# Changing a minibinder against a DUF6602 domain-containing protein

The target is a DUF6602 domain-containing protein from Gammaproteobacteria.

Target sequence: MNPVKHTIQSRINSLKEISKGFDAINHSATKGTLRENGLIEFFKEVIPSKLSISSGIICDASGGVSNQTDFIVYDRGVLPPLFLSSEISLIPVDSVYLTAEIKSNLRKKDLDQISDARKNFTKLKLSSFSDESENKSDVKIPTVVLAYATDIAENTLVKWMEKEEGVVSICVIDRFTLSKERDSIKKHEYSSENKLNNETLIFISQLFNHLNIEITKTRPKSNWEAYILGAKEFAKKHGITMK

Starting binder sequence: SKEEIIAKILKTAKEIANDIKEGFKEGKSNVEIMKVAWAKMWKVLKLIKSMGDDENINLYVTQTAEYIDSLVEQ

The two are predicted to dock like this:
Amino acid sequence: MNPVKHTIQSRINSLKEISKGFDAINHSATKGTLRENGLIEFFKEVIPSKLSISSGIICDASGGVSNQTDFIVYDRGVLPPLFLSSEISLIPVDSVYLTAEIKSNLRKKDLDQISDARKNFTKLKLSSFSDESENKSDVKIPTVVLAYATDIAENTLVKWMEKEEGVVSICVIDRFTLSKERDSIKKHEYSSENKLNNETLIFISQLFNHLNIEITKTRPKSNWEAYILGAKEFAKKHGITMK
Amino acid sequence: SKEEIIAKILKTAKEIANDIKEGFKEGKSNVEIMKVAWAKMWKVLKLIKSMGDDENINLYVTQTAEYIDSLVEQ
């Protein structure tokens, strides 16, 4: 077994054993909270240490903003967040690699909330493409979904992913991962026979592949200039004097 | 001078902190508060850039954000 795959497999097994320990808790709301927190910690552990994860608002150089977003994976070495307070982080879109939605139980209202948030993500513009970009297509912020359980029918999730171009993966622990691969959505089922956690391993493998691609991209030398120039245009549009 | 620029950054950071506090008192959402403070945050970015120390811009942005956060928490 590949040492990296073995380490990831060990972390998945630990998550599942800790979650089983919560079965002794009689209070269902407490159990759900503990499982969700365990899933959040698992997700943070598999994110490369070079990257940061936080809640906040994503912004672009032209003053576009997202909704408050719980899990933003970003590279503070590209552009650090602009904080408004300890409860508000303002994260430049140029630093963002993906967002995550992490749920104990994935429900239909969560799909609606993700869809609403993504309306704002698709409006954000990368500033690096306006200066000297090697890639002229807008890079959409991908969203991954990680859940411990769901009441939603699998076919409903597939149809939703078909409509939400930027939702690239949905993993439900011990059940399946749905992932966008080339021209279709592929299902990777849990199999108790091999004990390899294939659905979760595929989710993590695809997450790592995406993050490695983003980490190795060449970045424009002067990322802040686009934000400075865009803020001037914002001021002109709104009649704000900025000397 | 660099000292004069830093003084302007700190003054503007205090103004941003006040905007955030007033927005919370008024029950504004985080997005609404950010929009109110946007022009001043741009002013901070411009002042930091004008220091001519491009290798440390990310450090100065981080330090300014931490200062604003500390003022809001007061």

All structures and binding outcomes here are computed predictions, not measurements.

## The binder's second helix and its neighbours

What does W42R do to the starting design?

Predicted binding is essentially unchanged. The binder's W42 lies against target I228, A231, K232 and M242 and hydrogen-bonds to the I228 backbone. Arginine keeps the bond but gives up the packing, which suggests that the ring is dispensable here. The starting design remains the parent, the best design so far, from which candidates are made.

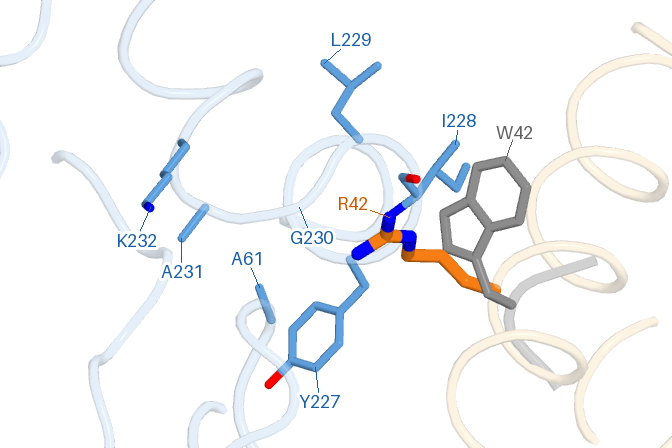
W42R near target I228, A231 and K232, with the old side chain gray, the new one orange and target residues blue. Dashes in these pictures mark polar contacts in a single prediction; the text counts only contacts that most of the models share.

How does L45A fare?

It is predicted to impair binding and is not kept. The binder's L45 rests on a hydrophobic patch formed by target L82, W224 and I228. Alanine is probably too short to reach that patch, though the candidate has no reliable bound structure to confirm this.

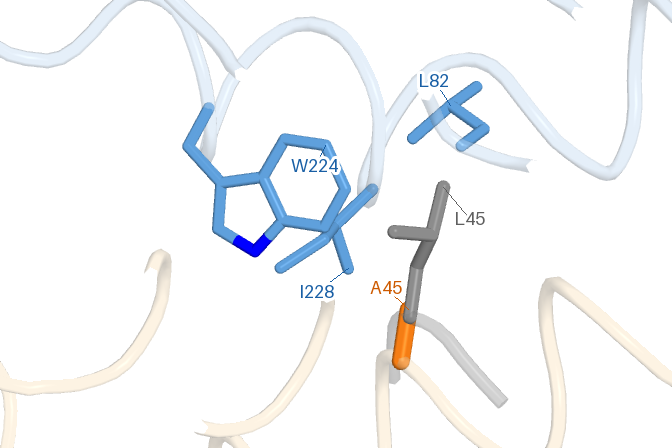
L45A beside target L82, W224 and I228.

What happens with I20Y+W38T?

Computed binding goes down sharply, so the parent stays. The binder's W38 meets target C59, L90 and F234, while I20, on the first helix, has no consistent target contact. The new complex is too uncertain to interpret, and this candidate alone cannot separate removing one ring from adding the other.

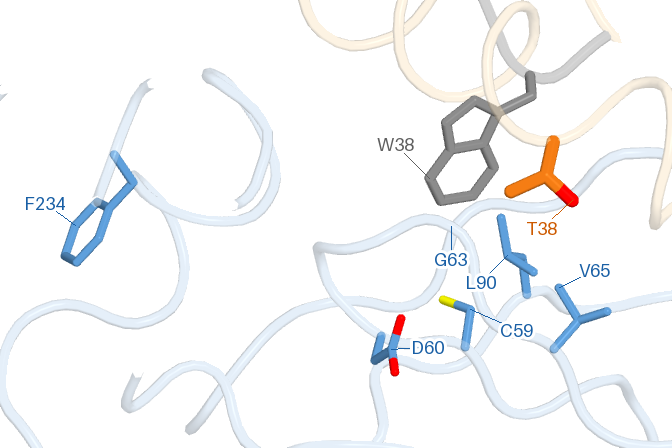
W38T with target C59, V65, L90 and F234.

And with W38T+E73D?

Predicted binding is about unchanged, and the parent is retained. Threonine still touches target L90 and F234, though not C59, and aspartate on the third helix preserves the hydrogen bond to target S86. Binder K35 also picks up target F234, and binder I68 target F83. Since W38T is tolerated here, I20Y becomes the likelier cause of the previous loss.

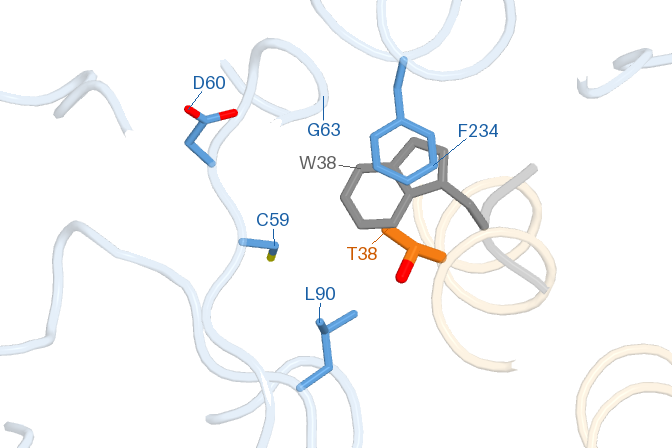
W38T with target C59, G63, L90 and F234.

What comes of N30W+A39W?

This candidate is predicted to bind far more weakly and is dropped. The binder's N30 hydrogen-bonds to target Q68 and touches I88, while its A39 only grazes target I240 and M242. Tryptophan could break the polar contact or crowd either site, but with no dependable pose, neither change can be singled out.

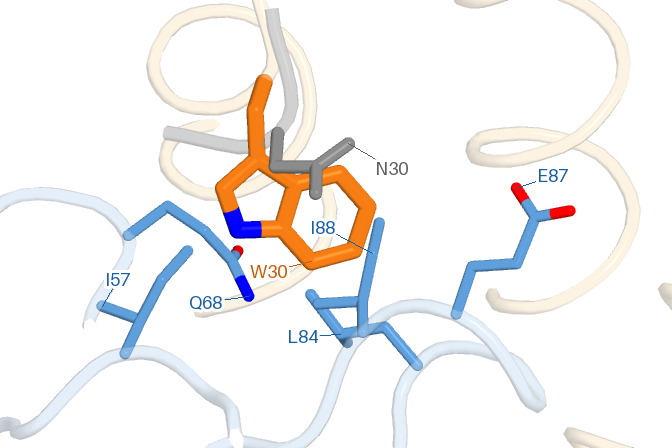
N30W laid onto the parent's pose, near target Q68, E87 and I88.

What is the effect of M41I+L45E?

Predicted binding is greatly reduced, and neither change is kept. The binder's M41 and L45 share target L82, with L45 also reaching W224 and I228. The candidate's placement is uncertain. Burying a charge in this hydrophobic patch is probably costly, and L45A also points to a need for nonpolar bulk, but M41I may contribute.

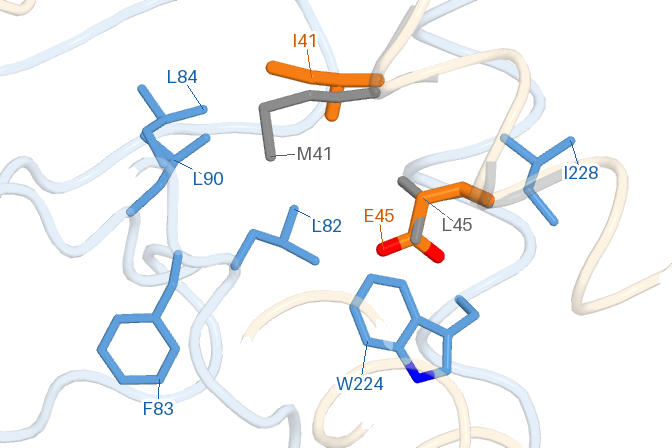
M41I+L45E laid onto the parent's pose, near target L82, W224 and I228.

## Around target P80 and W224

What does N58I do on the third helix?

Computed binding goes down, and the parent stands. The binder's N58 sits against target P80 and hydrogen-bonds to W224 and the backbone of G77. Isoleucine's side chain cannot make such bonds, a plausible reason for the loss, although its own contacts cannot be modelled reliably.

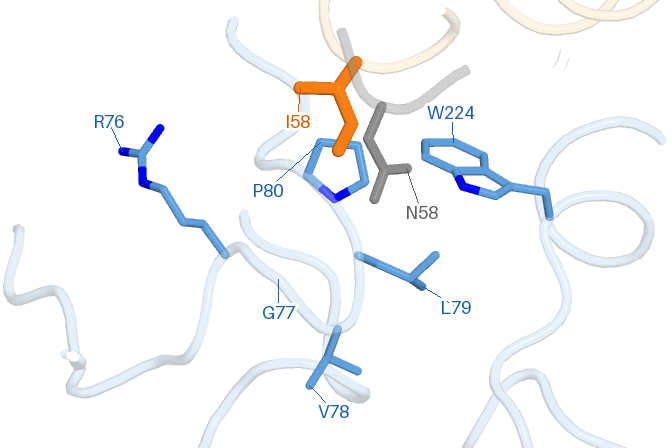
N58I among target G77, P80 and W224.

How does I20V+A65I compare with the parent?

It is predicted to bind more weakly and is set aside. The binder's A65 lies against target F83, whereas I20 makes no regular contact with the target. A branched side chain may not fit at position 65, but the pose is unclear and I20V could also matter.

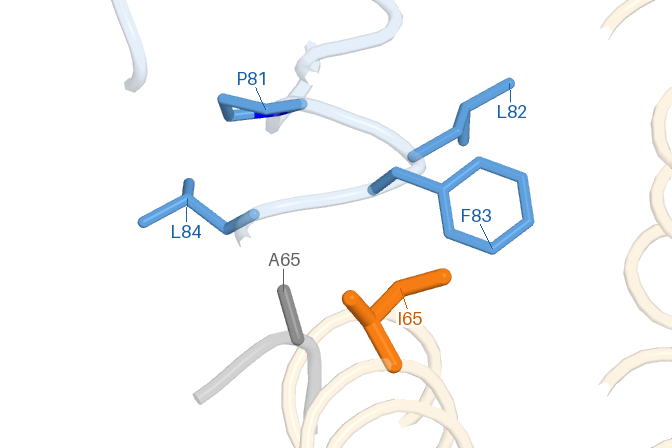
A65I beside target P81, L82, F83 and L84.

What about W42E+V61L?

The pair is predicted to diminish binding and is not carried forward. It removes the binder's ring near target I228 and enlarges V61, which nestles against target P80, L82 and W224. No trustworthy complex emerges. Since W42R is tolerated, the negative charge or crowding by leucine seems a likelier cause than loss of the ring alone.

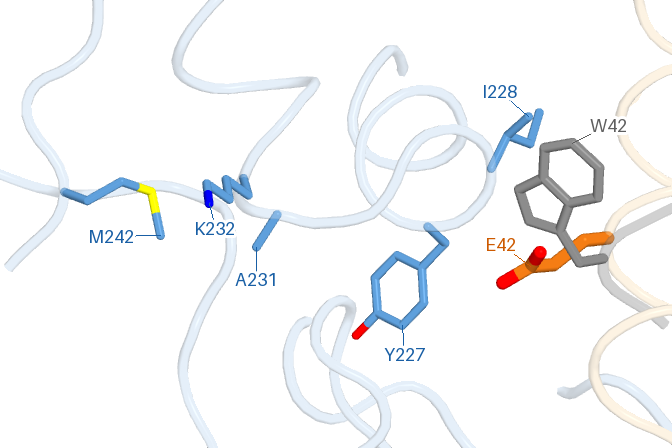
W42E near target I228, A231, K232 and M242.

Where does W38I+I57M lead?

Predicted binding is improved, and this candidate becomes the parent. Binder position 38 trades target C59, L90 and F234 for G63, while methionine at 57 keeps the contact with target W224. Nearby contacts rearrange: binder V31 gains target N67, binder K35 gains target V65, and binder W42 leaves target I228 and A231 for L82, losing its backbone hydrogen bond. The second helix may seat better, but neither change can be credited alone.

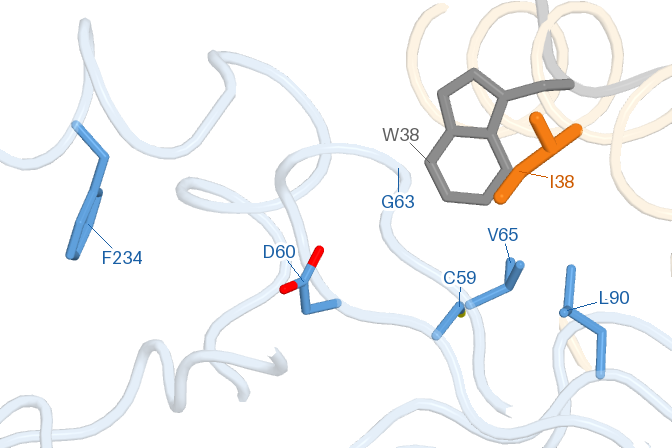
W38I with target C59, G63, V65, L90 and F234.

How does this parent respond to N58Y?

Computed binding goes down steeply, so asparagine stays. Tyrosine still touches target P80 but loses the hydrogen bond to W224, and binder L45 comes away from target L82. Together with N58I, this suggests that the site needs a compact hydrogen-bonding side chain and that extra hydrophobic surface is no substitute.

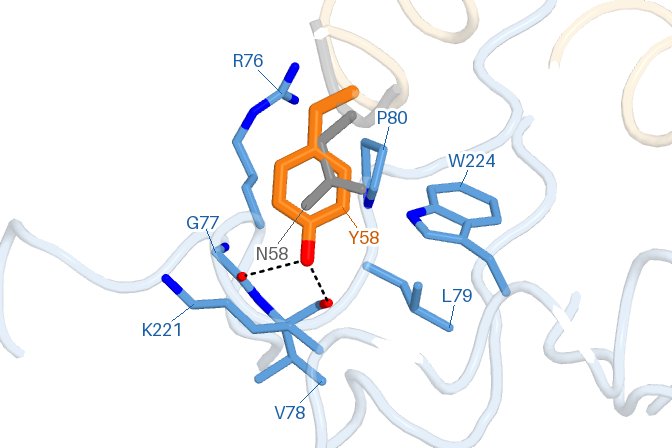
N58Y among target G77, P80 and W224.

## Along the target strand around F83

What does A65L do?

It is predicted to impair binding severely and is discarded. In this parent, binder A65 only brushes target P81 through L84, whereas leucine presses against P81. Contacts shift along the second helix, which gains target F83, I240 and M242, while binder V31, M34 and K35 lose target N67, I88 and V65, respectively. The larger side chain probably pushes the binder out of its seat, an idea that also fits I20V+A65I.

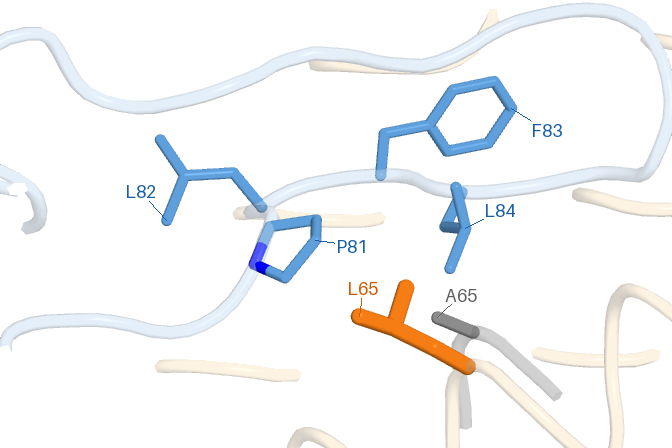
A65L beside target P81, L82, F83 and L84.

What happens with the combination I33Y+A65L?

Predicted binding is again far reduced, and the parent stays. The binder's I33 normally contacts target I88, but this candidate cannot be placed with confidence. Because A65L causes a large predicted loss by itself, the result says little about tyrosine at 33.

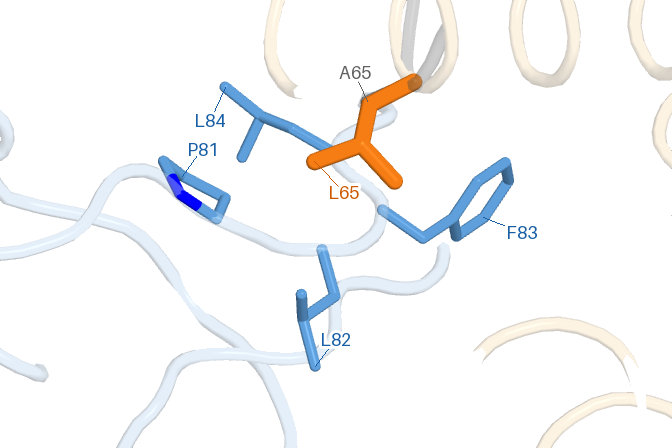
A65L laid onto the parent's pose, along target P81 through L84.

How does S50E+D69K fare?

It is predicted to bind more tightly and becomes the new parent. The contacts do not explain why: binder position 50 has no lasting target contact before or after, and lysine at 69 lies against target S85 just as aspartate does. Longer-range electrostatics or helix stability could play a part, through either change.

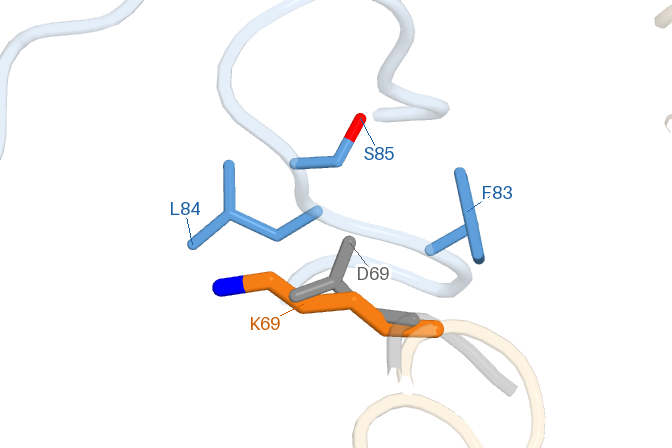
D69K near target F83, L84 and S85.

What is the result of T62S+V72A?

Predicted binding is reduced, so both changes are left behind. Binder position 62 only skims target P80 either way, and loses a faint contact with R76. The binder's V72 rests on target F83, whereas alanine merely grazes L84. Binder I20 also slips from target F83 to L84, and binder M41 replaces W42 and L45 on target L82. Poorer coverage of F83 is a plausible cause, though V72A is not tested alone.

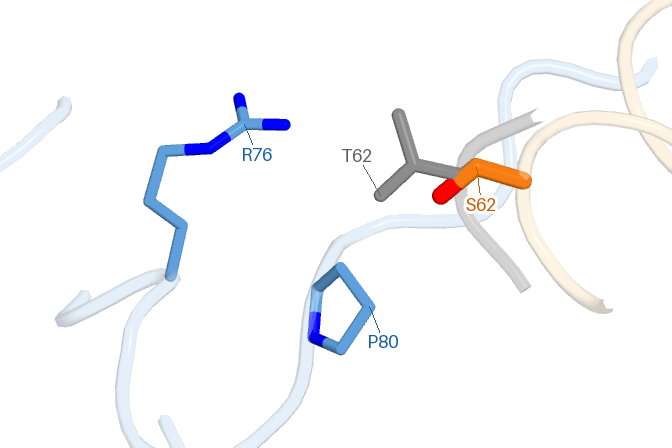
T62S beside target R76 and P80.

What does M41F bring?

It is predicted to boost binding and is carried into the parent. Where methionine contacts target F83, phenylalanine spans L82, F83 and L90, and binder M57 additionally reaches target I228. The broad, rigid ring appears to fill this hydrophobic surface more completely than the flexible methionine.

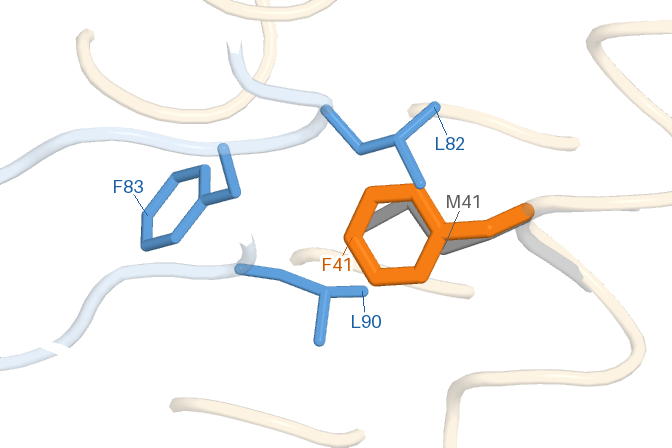
M41F with target L82, F83 and L90.

## Beside target S222, W224 and I228

How does K49F+N58Y compare with this parent?

It is predicted to bind much more weakly and is not adopted. In the parent, binder K49 lies against target I228. Binder N58 touches target P80 and S222 and hydrogen-bonds to S222, W224 and the backbones of G77 and V78. The candidate has no reliable pose, but tyrosine probably disrupts this network. N58Y alone is very costly in an earlier parent, so the effect of K49F remains unknown.

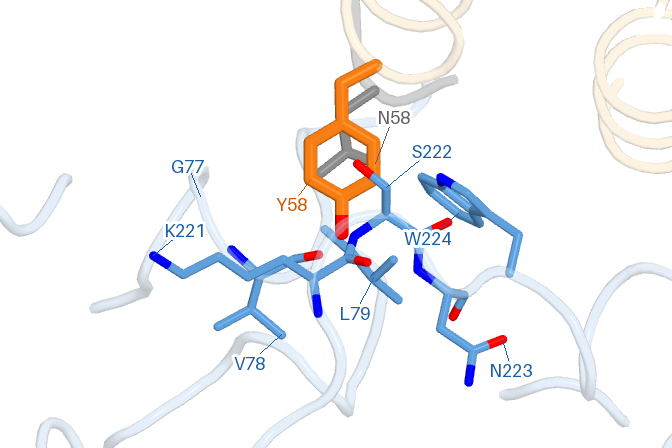
N58Y laid onto the parent's pose, near target G77, V78, S222 and W224.

## The whole interface

Which design is best overall?

It carries W38I+M41F+S50E+I57M+D69K. Its complex is modelled with confidence, and it is predicted to bind far more tightly than the starting design.

Final binder sequence: SKEEIIAKILKTAKEIANDIKEGFKEGKSNVEIMKVAIAKFWKVLKLIKEMGDDENMNLYVTQTAEYIKSLVEQ

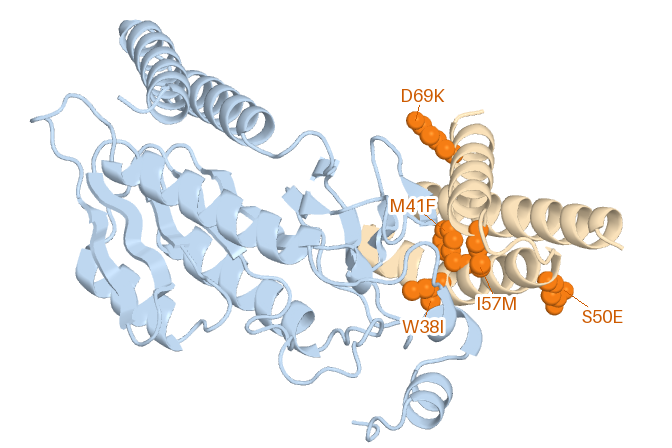
The final complex, with the target pale blue, the binder pale orange and the side chains that differ from the start as orange spheres.

What does this target want from a binder?

The predictions favor hydrophobic coverage of target L82, F83 and L90, extending to W224 and I228. On the binder, single changes support an aromatic ring at 41 and leucine over alanine at 45. Binder M57, V61, I68 and V72 extend that nonpolar face, while F24, I33 and M34 surround target I88, though their individual contributions are not isolated.

They also favor asparagine at binder position 58, where a small amide can bond to target W224 and the loop around G77, and a small residue such as alanine at 65, close to the target strand. Binder N30, bonded to target Q68, seems worth keeping on weaker evidence. The tryptophans at binder positions 38 and 42 appear replaceable in the starting design, and W38I+I57M and S50E+D69K are supported only as pairs.

In the binder, the predictions argue against hydrophobic or aromatic replacements at 58, added bulk at 65 and a shortened side chain at 45. Paired changes also suggest caution with a charge at 45, large rings at 20, 30 or 39, and trimming V72.